The target was a STAS (sulfate transporter and anti-sigma factor antagonist) protein from Pseudonocardia, possibly a single domain of a larger chain, and the binder was an antibody Fv.

Target sequence: MEEQPERVSSPSEWHSAEGEARAVWLRPGVVCVSLTGEIDLLNCDGMGRWLEGLPADTIQLDLTGVRFLAVCGARRLAHLRAELQARSGTLRVLPPREPVIRRVLEATGPFEIVEPVVDSSG

Starting heavy and light chains: VH: EVQLVESGGGLVQPKGSLKLSCAASGFTFSDYYMNWVRQAPGKGLEWVARIEDESKNYATYYADSVKDRFTISRDDSQSMLYLQMNNLKTEDTAMYYCVREEIVITDYAVSLHFDYWGQGTLVTVSA VL: DIQMTQSTSSLSASLGDRVTISCRASQDLYSYLNWYQQKPDGTVKVLIYYANKLESGVPSRFSGSGSGTDYSLTISNLEQEDIATYFCQQIKDDPSTFGGGTKLEIK

Co-folded model of the target and the binder:
């Protein structure tokens, strides 16, 4: 048997070779999702489908743990925003720290940016 | 043909002020983000400041070494880029380049680079 | 700040040679790296963007390669006009930073 079992996706966790997400429910219909690692051409569709499957009206997306976000991944987030908006929901994004990721979000947006209360990211 | 022509460099004393200009032609200036890059004598290149276009409300960004002393600005109607330099220091001595930012979007990246550079204007800060 | 290191500050080669100029970053750039040429008269132009994409109008004898923290610019079939200083630049994080440059001379 493998020394470390491969992690399996679930309603509260999404796993891929290079990227992961965890959902923490703040209240019914409102979820905070922390995305970490790398989102590229190989895993962006899986991420998108998992996010779209969350039974939420409001998704607060924390990208501060993302090291790389391909444009295809950001387009999946734009599609999610449009689907949430169609049912009177919203996608809120914590500002990523890295300028390159902000650049990718700007190219595919607009996104609703939630300002960090105590974070000094600029 | 794209041209960027800097002017306004010269000799100035420490704590003095100077305003650099860059006249742009051969492209739609208002569609591009613009930057200043400098090179101290015998040294490498250092990014100084960036200004975005109208769609981004002309947001500005500065290197820490010049923040609160330098102000980048633009006049889209005249296709001009400016750098107001106040409280100058000897370490500000450099050739100052006006540069155009080109953004390239693919399925995996939003990259940028400086595709056109002026010939530079020399600023010398000396007592 | 991301530090960019070009360990070779000066390099001599003969016409027709293949020359490789190296650039190392203090952290993974995910290919967000450009190469510039500065001629002796001070004129600067971009050669390569996003690690390996050739800028329009740049001769195909220039190529870029690398990933992670290690990147290279290769000039095949060196010509007289290639006498210049070559700089790498990262655009992953603010402030954008340049390598110290590699001055190329012809023997």
């Amino acid at each position: 048997m493998e020394e470390q079992p491969e992690r399996v996706s679930s309603p509260s966790e999404w796993h891929s070779a290079e990227g992961e997400a965890r959902a923490v429910w703040l209240r019914p219909g409102v979820v905070c999702v922390s995305l970490t690692g790398e989102i590229d051409l190989l895993n962006c569709d899986g991420m998108g489908r998992w996010l779209e499957g969350l039974p939420a009206d409001t998704i607060q997306l924390d990208l501060t743990g993302v090291r790389f976000l391909a444009v295809c991944g950001a387009r999946r987030l734009a599609h999610l925003r449009a689907e949430l908006q169609a049912r009177s929901g919203t996608l809120r994004v914590l500002p990523p720290r890295e300028p390159v990721i902000r650049r990718v979000l700007e190219a595919t947006g607009p996104f609703e940016i939630v300002e960090p209360v105590v974070d000094s990211s600029g | 043909e794209v041209q960027l022509v800097e002017s306004g460099g010269g000799l100035v004393q420490p704590k003095g002020s100077l305003k650099l200009s860059c006249a742009a032609s051969g492209f739609t200036f208002s569609d591009y983000y613009m930057n200043w890059v400098r090179q101290a004598p015998g040294k490498g290149l250092e990014w100084v400041a960036r200004i975005e276009d109208e769609s981004k409300n002309y947001a500005t960004y500065y290197a820490d070494s010049v923040k609160d002393r330098f102000t980048i600005s633009r006049d889209d109607s005249q296709s001009m880029l400016y750098l107001q330099m106040n409280n100058l220091k000897t370490e500000d001595t450099a050739m100052y380049y006006c540069v155009r930012e080109e953004i390239v979007i693919t399925d995996y990246a939003v990259s940028l680079h400086f595709d056109y550079w002026g010939q530079g204007t020399l600023v010398t800060v000396s007592a | 700040d991301i530090q960019m290191t070009q360990s070779t500050s000066s390099l001599s080669a003969s016409l027709g040679d293949r020359v490789t100029i190296s650039c190392r970053a203090s952290q993974d750039l995910y290919s967000y790296l450009n190469w510039y040429q500065q001629k002796p008269d001070g004129t600067v132009k971009v050669l390569i963007y996003y690690a390996n994409k050739l800028e329009s109008g740049v001769p195909s004898r220039f190529s870029g390669s690398g990933s992670g923290t290690d990147y290279s610019l290769t000039i095949s079939n060196l010509e007289q006009e290639d006498i210049a200083t070559y700089f790498c630049q990262q655009i992953k994080d603010d402030p954008s930073t340049f390598g110290g440059g590699t001055k190329l001379e012809i023997k």

Numbering runs sequentially along each chain rather than by an antibody scheme, and binder residues are marked heavy or light. The target's site combined a hydrophobic patch (L41, F68, A70, V71, P99, V100 and V104) with charged residues (E38, R67, R75, E98, R103 and E106).

In the starting model, heavy CDR3 supplied much of the contact. Heavy D107 hydrogen-bonded to the backbone of target V71 and C72 and formed a salt bridge with R75, heavy Y108 lay against L41 and A70, and heavy V110 and L112 met R103. Heavy K56 paired with target E106, while light CDR1 and CDR3 reached the regions around F68 and P99.

All structures and binding outcomes here came from computation, and none was measured. Each candidate was built on the best design so far, called the reference, and compared with it.

## Candidate 1: light 30 and 94

Light Y30I + light D94N was computed to bind more weakly. Light Y30 had hydrogen-bonded to target E38 and rested against E38, R67 and F68. Isoleucine, shorter and without a hydroxyl, only grazed F68. Light N94 also drew back from target P99. Heavy I105 gained packing against target V71, but apparently too little to compensate, and the starting design remained the reference.

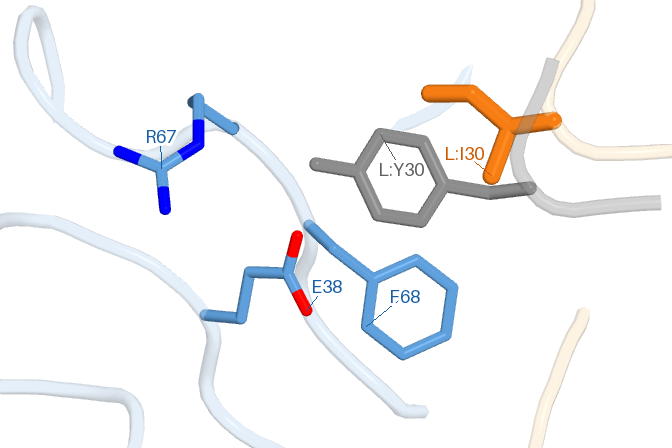
Light Y30I beside target E38, R67 and F68, with the old side chain gray, the new one orange and target residues blue. Each close-up shows one of several predicted models, with close polar atoms joined by dashes; a bond that most other predictions lack is treated as absent in the text.

## Candidate 2: heavy 106 and light 95

The change was heavy T106S + light P95V, and the predicted hold on the target was tighter. Heavy T106 had only brushed target V71, and serine brushed V71 and R75. Light 95 made no lasting contact as either residue, though nearby light K92 now packed against target V100. Removing a proline may have let light CDR3 settle differently, but the contacts explained little. Both mutations were carried forward.

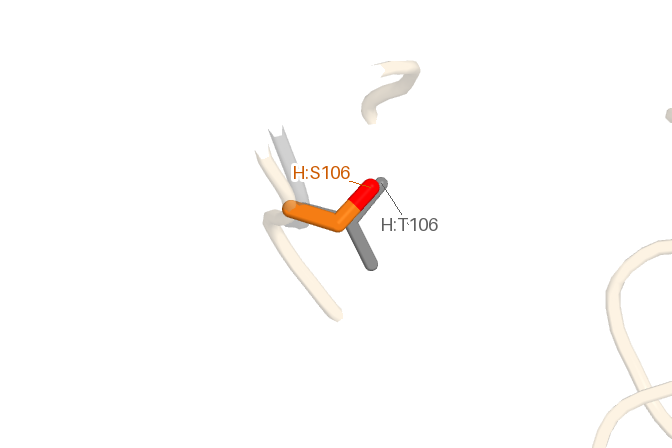
Heavy T106S, with no target residue near enough to be drawn.

## Candidate 3: heavy 109 and 113

As I read the prediction, heavy A109I + heavy H113Y was a large loss for binding. Heavy A109 had just reached target V71, whereas isoleucine pressed against F68. Heavy 113 stayed clear of the target. Light Y30 and D93 gained hydrogen bonds to target R67 and R103, respectively, but heavy V110 lost its backbone bond to R103, and heavy R50 came close to the like-charged target R102. I suspected that the bulkier isoleucine had shifted the loop. Neither mutation was kept.

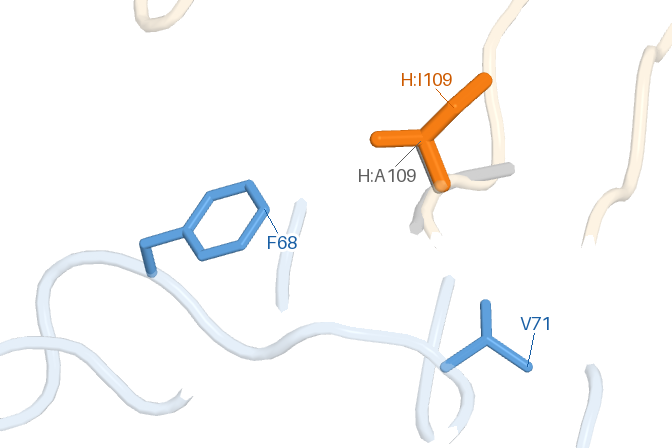
Heavy A109I with target F68 and V71.

## Candidate 4: light 50 and 91

Compared with the reference, the binder carrying light Y50S + light I91E gained predicted affinity. Light I91 had held target R103 through a backbone hydrogen bond. Glutamate kept that bond and added a salt bridge, giving the arginine a complementary charge. Light S50 gave up the tyrosine's marginal contact with target F68, and heavy Y108 now packed against that ring. The salt bridge was the most obvious explanation, though the mutations were not tested separately. This became the reference.

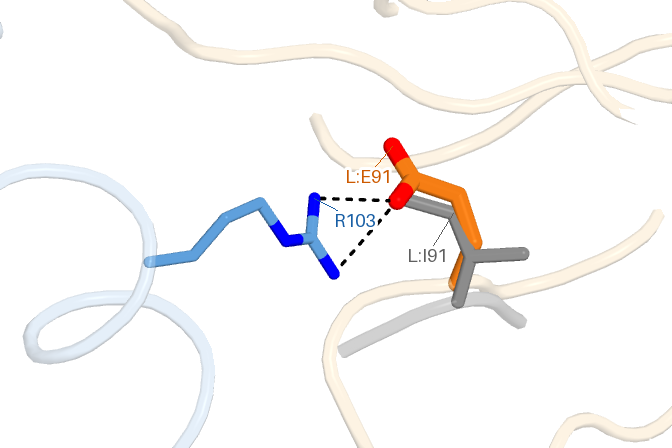
Light I91E with target R103.

## Candidate 5: heavy 108 and 111

For heavy Y108I + heavy S111R, the predicted verdict was much worse. Heavy Y108 had lain against target L41 and F68, its backbone bonded to V71, while heavy S111 only skimmed R103. The candidate could not be placed reliably on the target, so its contacts were unknown. Losing the aromatic ring and putting an arginine near target R103 were both plausible causes. The reference stood.

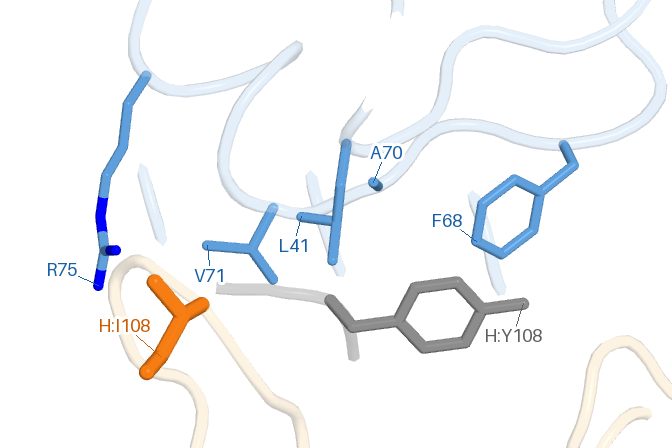
Heavy Y108I laid onto the earlier design's pose, with target L41, F68, A70, V71 and R75.

## Candidate 6: heavy 113 and light 55

The heavy H113Y + light E55Q variant was expected to bind about as well as the reference. Neither position made lasting contact with the target before or after, and the pair was not kept. The result suggested that heavy H113Y was tolerated, pointing to heavy A109I as the likelier problem in candidate 3.

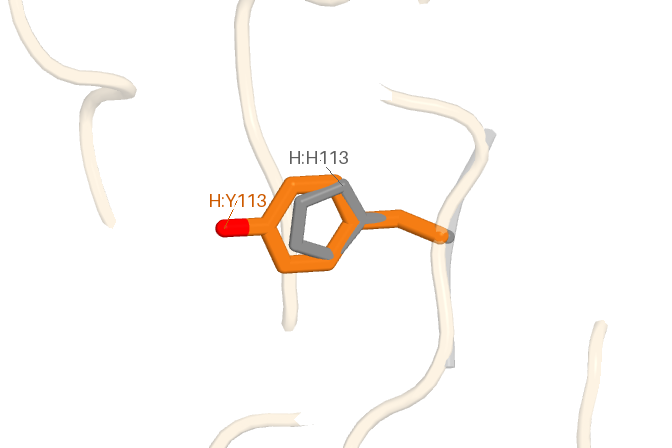
Heavy H113Y, with no target residue within drawing distance.

## Candidate 7: heavy 111 and light 93

Computed binding for heavy S111N + light D93Y was essentially unaltered. Heavy N111 skimmed target R103 as serine had. Light D93 had scarcely reached target P99, whereas tyrosine lay against it and hydrogen-bonded to E98. However, neighboring light D94 lost its own packing against P99, so the loop seemed to have traded one contact for another. The reference did not change.

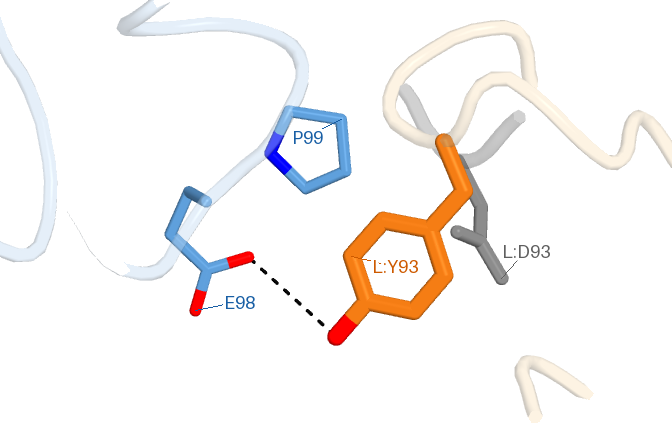
Light D93Y with target E98 and P99.

## Candidate 8: heavy 103 and 113

With heavy I103E + heavy H113Y, the modelled hold on the target was tighter. Neither position had steady contact with the target in either design, so the contacts did not explain the gain. Heavy H113Y had brought no evident benefit in candidate 6, which hinted at the glutamate, perhaps acting through loop shape or longer-range attraction to the site's arginines. Both mutations entered the reference.

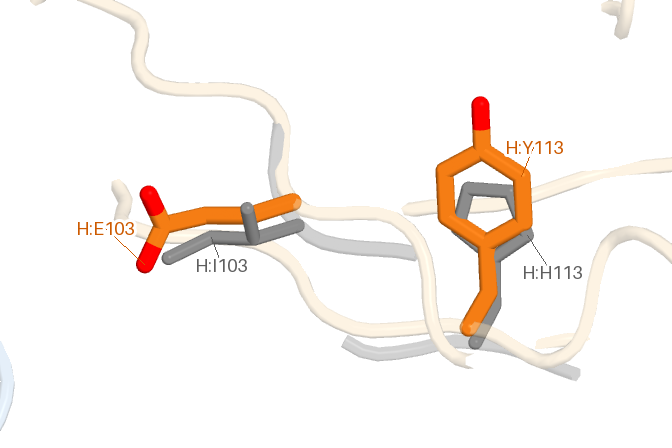
Heavy I103E and heavy H113Y, with no target residue close enough to appear.

## Candidate 9: heavy 110 and light 30

To my eye, heavy V110I + light Y30H was a predicted loss for binding. Heavy I110 retained valine's backbone bond to target R103 and its packing against R103 and V104. It also reached V71, while heavy I105 lost its contact there. Light H30 still hydrogen-bonded to target E38 and met F68, but no longer packed against E38 as tyrosine had. Crowding near V71 or the smaller ring could have been responsible, and both mutations were dropped.

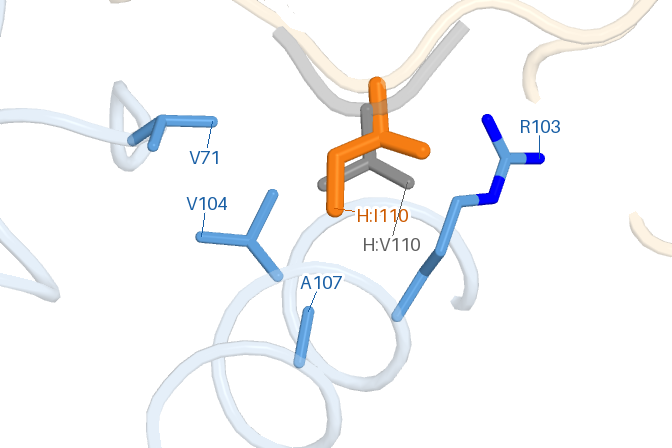
Heavy V110I with target V71, R103, V104 and A107.

## Candidate 10: heavy 108 and light 32

Relative to the reference, heavy Y108T + light Y32L showed a large loss of predicted affinity. Heavy T108 kept the backbone bond to target V71 and contact with L41, but no longer reached F68. Light L32 met target V100 as tyrosine had. Target R103 gained a backbone bond from light K92 and lost the one from heavy V110. Removing both rings may have let the loops slip, and the pair was discarded.

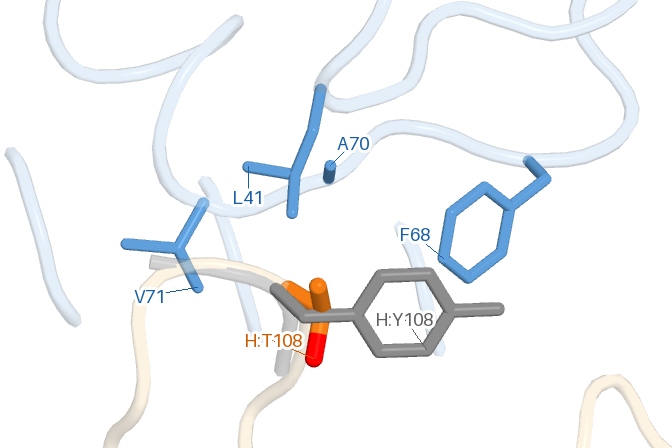
Heavy Y108T with target L41, F68, A70 and V71.

## Candidate 11: light 30 and 32

Summed up briefly, light Y30R + light Y32E was far worse in the prediction. Light R30 replaced tyrosine's hydrogen bond and packing at target E38 with a salt bridge, and still met F68. Light E32 nearly lost contact with target V100, a nonpolar partner ill suited to a carboxylate.

The effects spread to target R103, which lost its salt bridge with light E91 and its backbone bond from heavy V110, and now lay near the like-charged heavy R50. Light D93 gained a backbone bond to R103 and light D94 a salt bridge with target R102, but these apparently did not offset the disruption. The reference was retained.

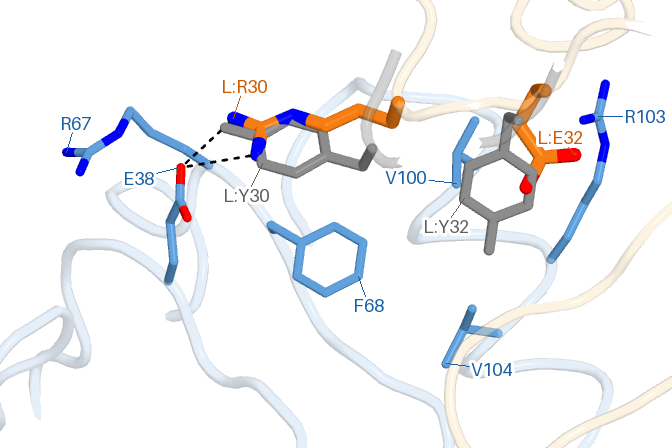
Light Y30R and light Y32E with target E38, R67, F68, V100, R103 and V104.

## Candidate 12: heavy 105 and 110

The heavy I105L + heavy V110I variant was expected to be less able to bind. Heavy L105 still lay against target V71, and heavy I110 kept valine's contacts with R103 and V104, so the contacts offered no explanation. Heavy V110I had now appeared in two candidates predicted to be weaker, suggesting little room for an extra methyl group, though it was never tested alone. Neither mutation was adopted.

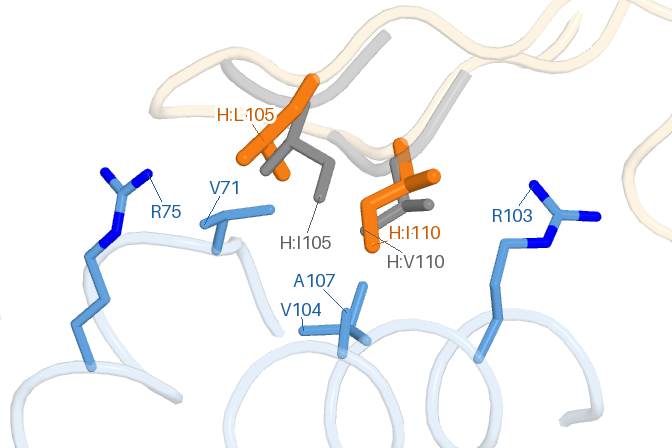
Heavy V110I and heavy I105L with target V71, R75, R103, V104 and A107.

## Candidate 13: heavy 106 and 110

For heavy S106Q + heavy V110Q, computed binding was weaker. Heavy Q106 brushed target V71 and R75 just as serine had. Heavy Q110 kept its backbone bond and packing at target R103 and added a further hydrogen bond to it, but left V104 for A107. Like isoleucine, glutamine was larger than valine, and it may have fitted this nonpolar spot less well. The reference stayed in place.

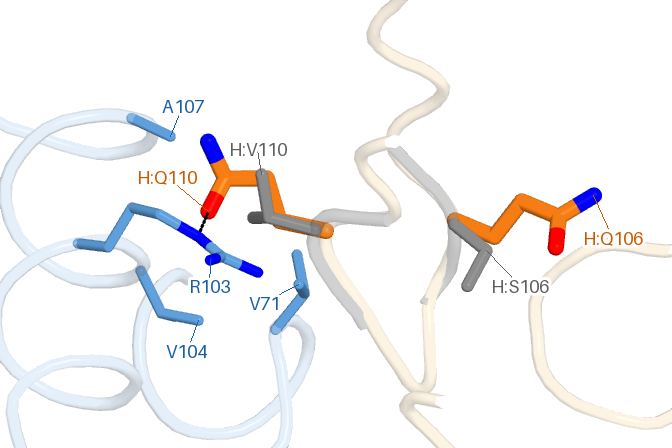
Heavy V110Q and heavy S106Q with target V71, R103, V104 and A107.

## Candidate 14: heavy 108 and 112

The mutations were heavy Y108N + heavy L112F, and the predicted hold was much looser. Heavy N108 preserved the backbone bond to target V71 but lost tyrosine's packing against L41 and F68. Heavy F112 rested against target R103 as leucine had. The small, polar asparagine leaving a hydrophobic patch uncovered was the likelier cause, and the pair was not kept.

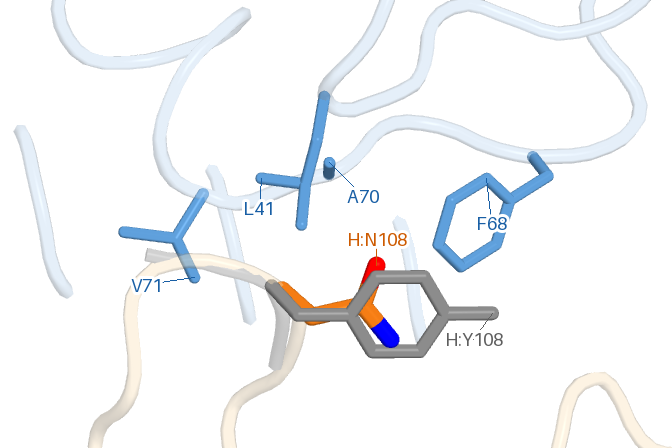
Heavy Y108N with target L41, F68, A70 and V71.

## The final design and the target's preferences

The best design overall was candidate 8, carrying heavy I103E + T106S + H113Y and light Y50S + I91E + P95V. It was predicted to bind far better than the start, with a confidently modelled interface.

Final heavy and light chains: VH: EVQLVESGGGLVQPKGSLKLSCAASGFTFSDYYMNWVRQAPGKGLEWVARIEDESKNYATYYADSVKDRFTISRDDSQSMLYLQMNNLKTEDTAMYYCVREEEVISDYAVSLYFDYWGQGTLVTVSA VL: DIQMTQSTSSLSASLGDRVTISCRASQDLYSYLNWYQQKPDGTVKVLIYSANKLESGVPSRFSGSGSGTDYSLTISNLEQEDIATYFCQQEKDDVSTFGGGTKLEIK

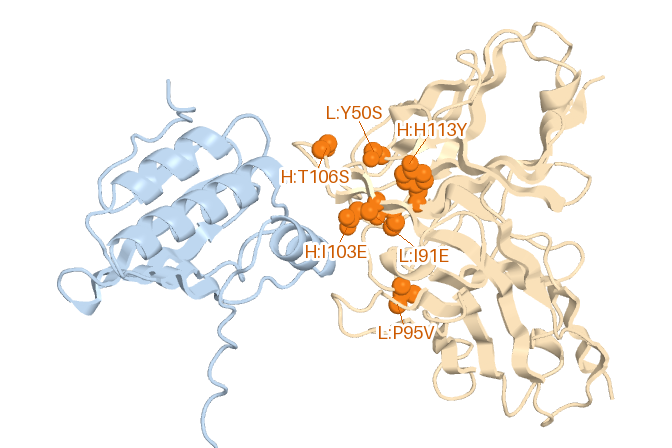
The whole final complex, with the target pale blue, the binder pale orange and side chains that differ from the start as orange spheres.

Because mutations came in pairs, preferences at single positions remained inferences. The predictions favored surrounding target R103 with an acid at light 91, a compact valine at heavy 110 and a hydrophobic residue at heavy 112. They also favored tyrosine at heavy 108 over target L41 and F68, at light 30 against E38 and F68, and at light 32 against V100. Heavy I105 covered target V71, and light K92 and D94 lay against V100 and P99. The salt bridges from heavy D107 to target R75 and heavy K56 to E106 persisted, although neither position was varied.

The predictions disfavored replacing those tyrosines, especially heavy Y108, and enlarging heavy 109 or 110. Every candidate seen to lose the backbone bond from heavy V110 to target R103 was predicted to be far worse, despite new polar contacts elsewhere. Overall, the models favored preserving the aromatic packing and the seating of heavy CDR3, then adding complementary charge at target R103.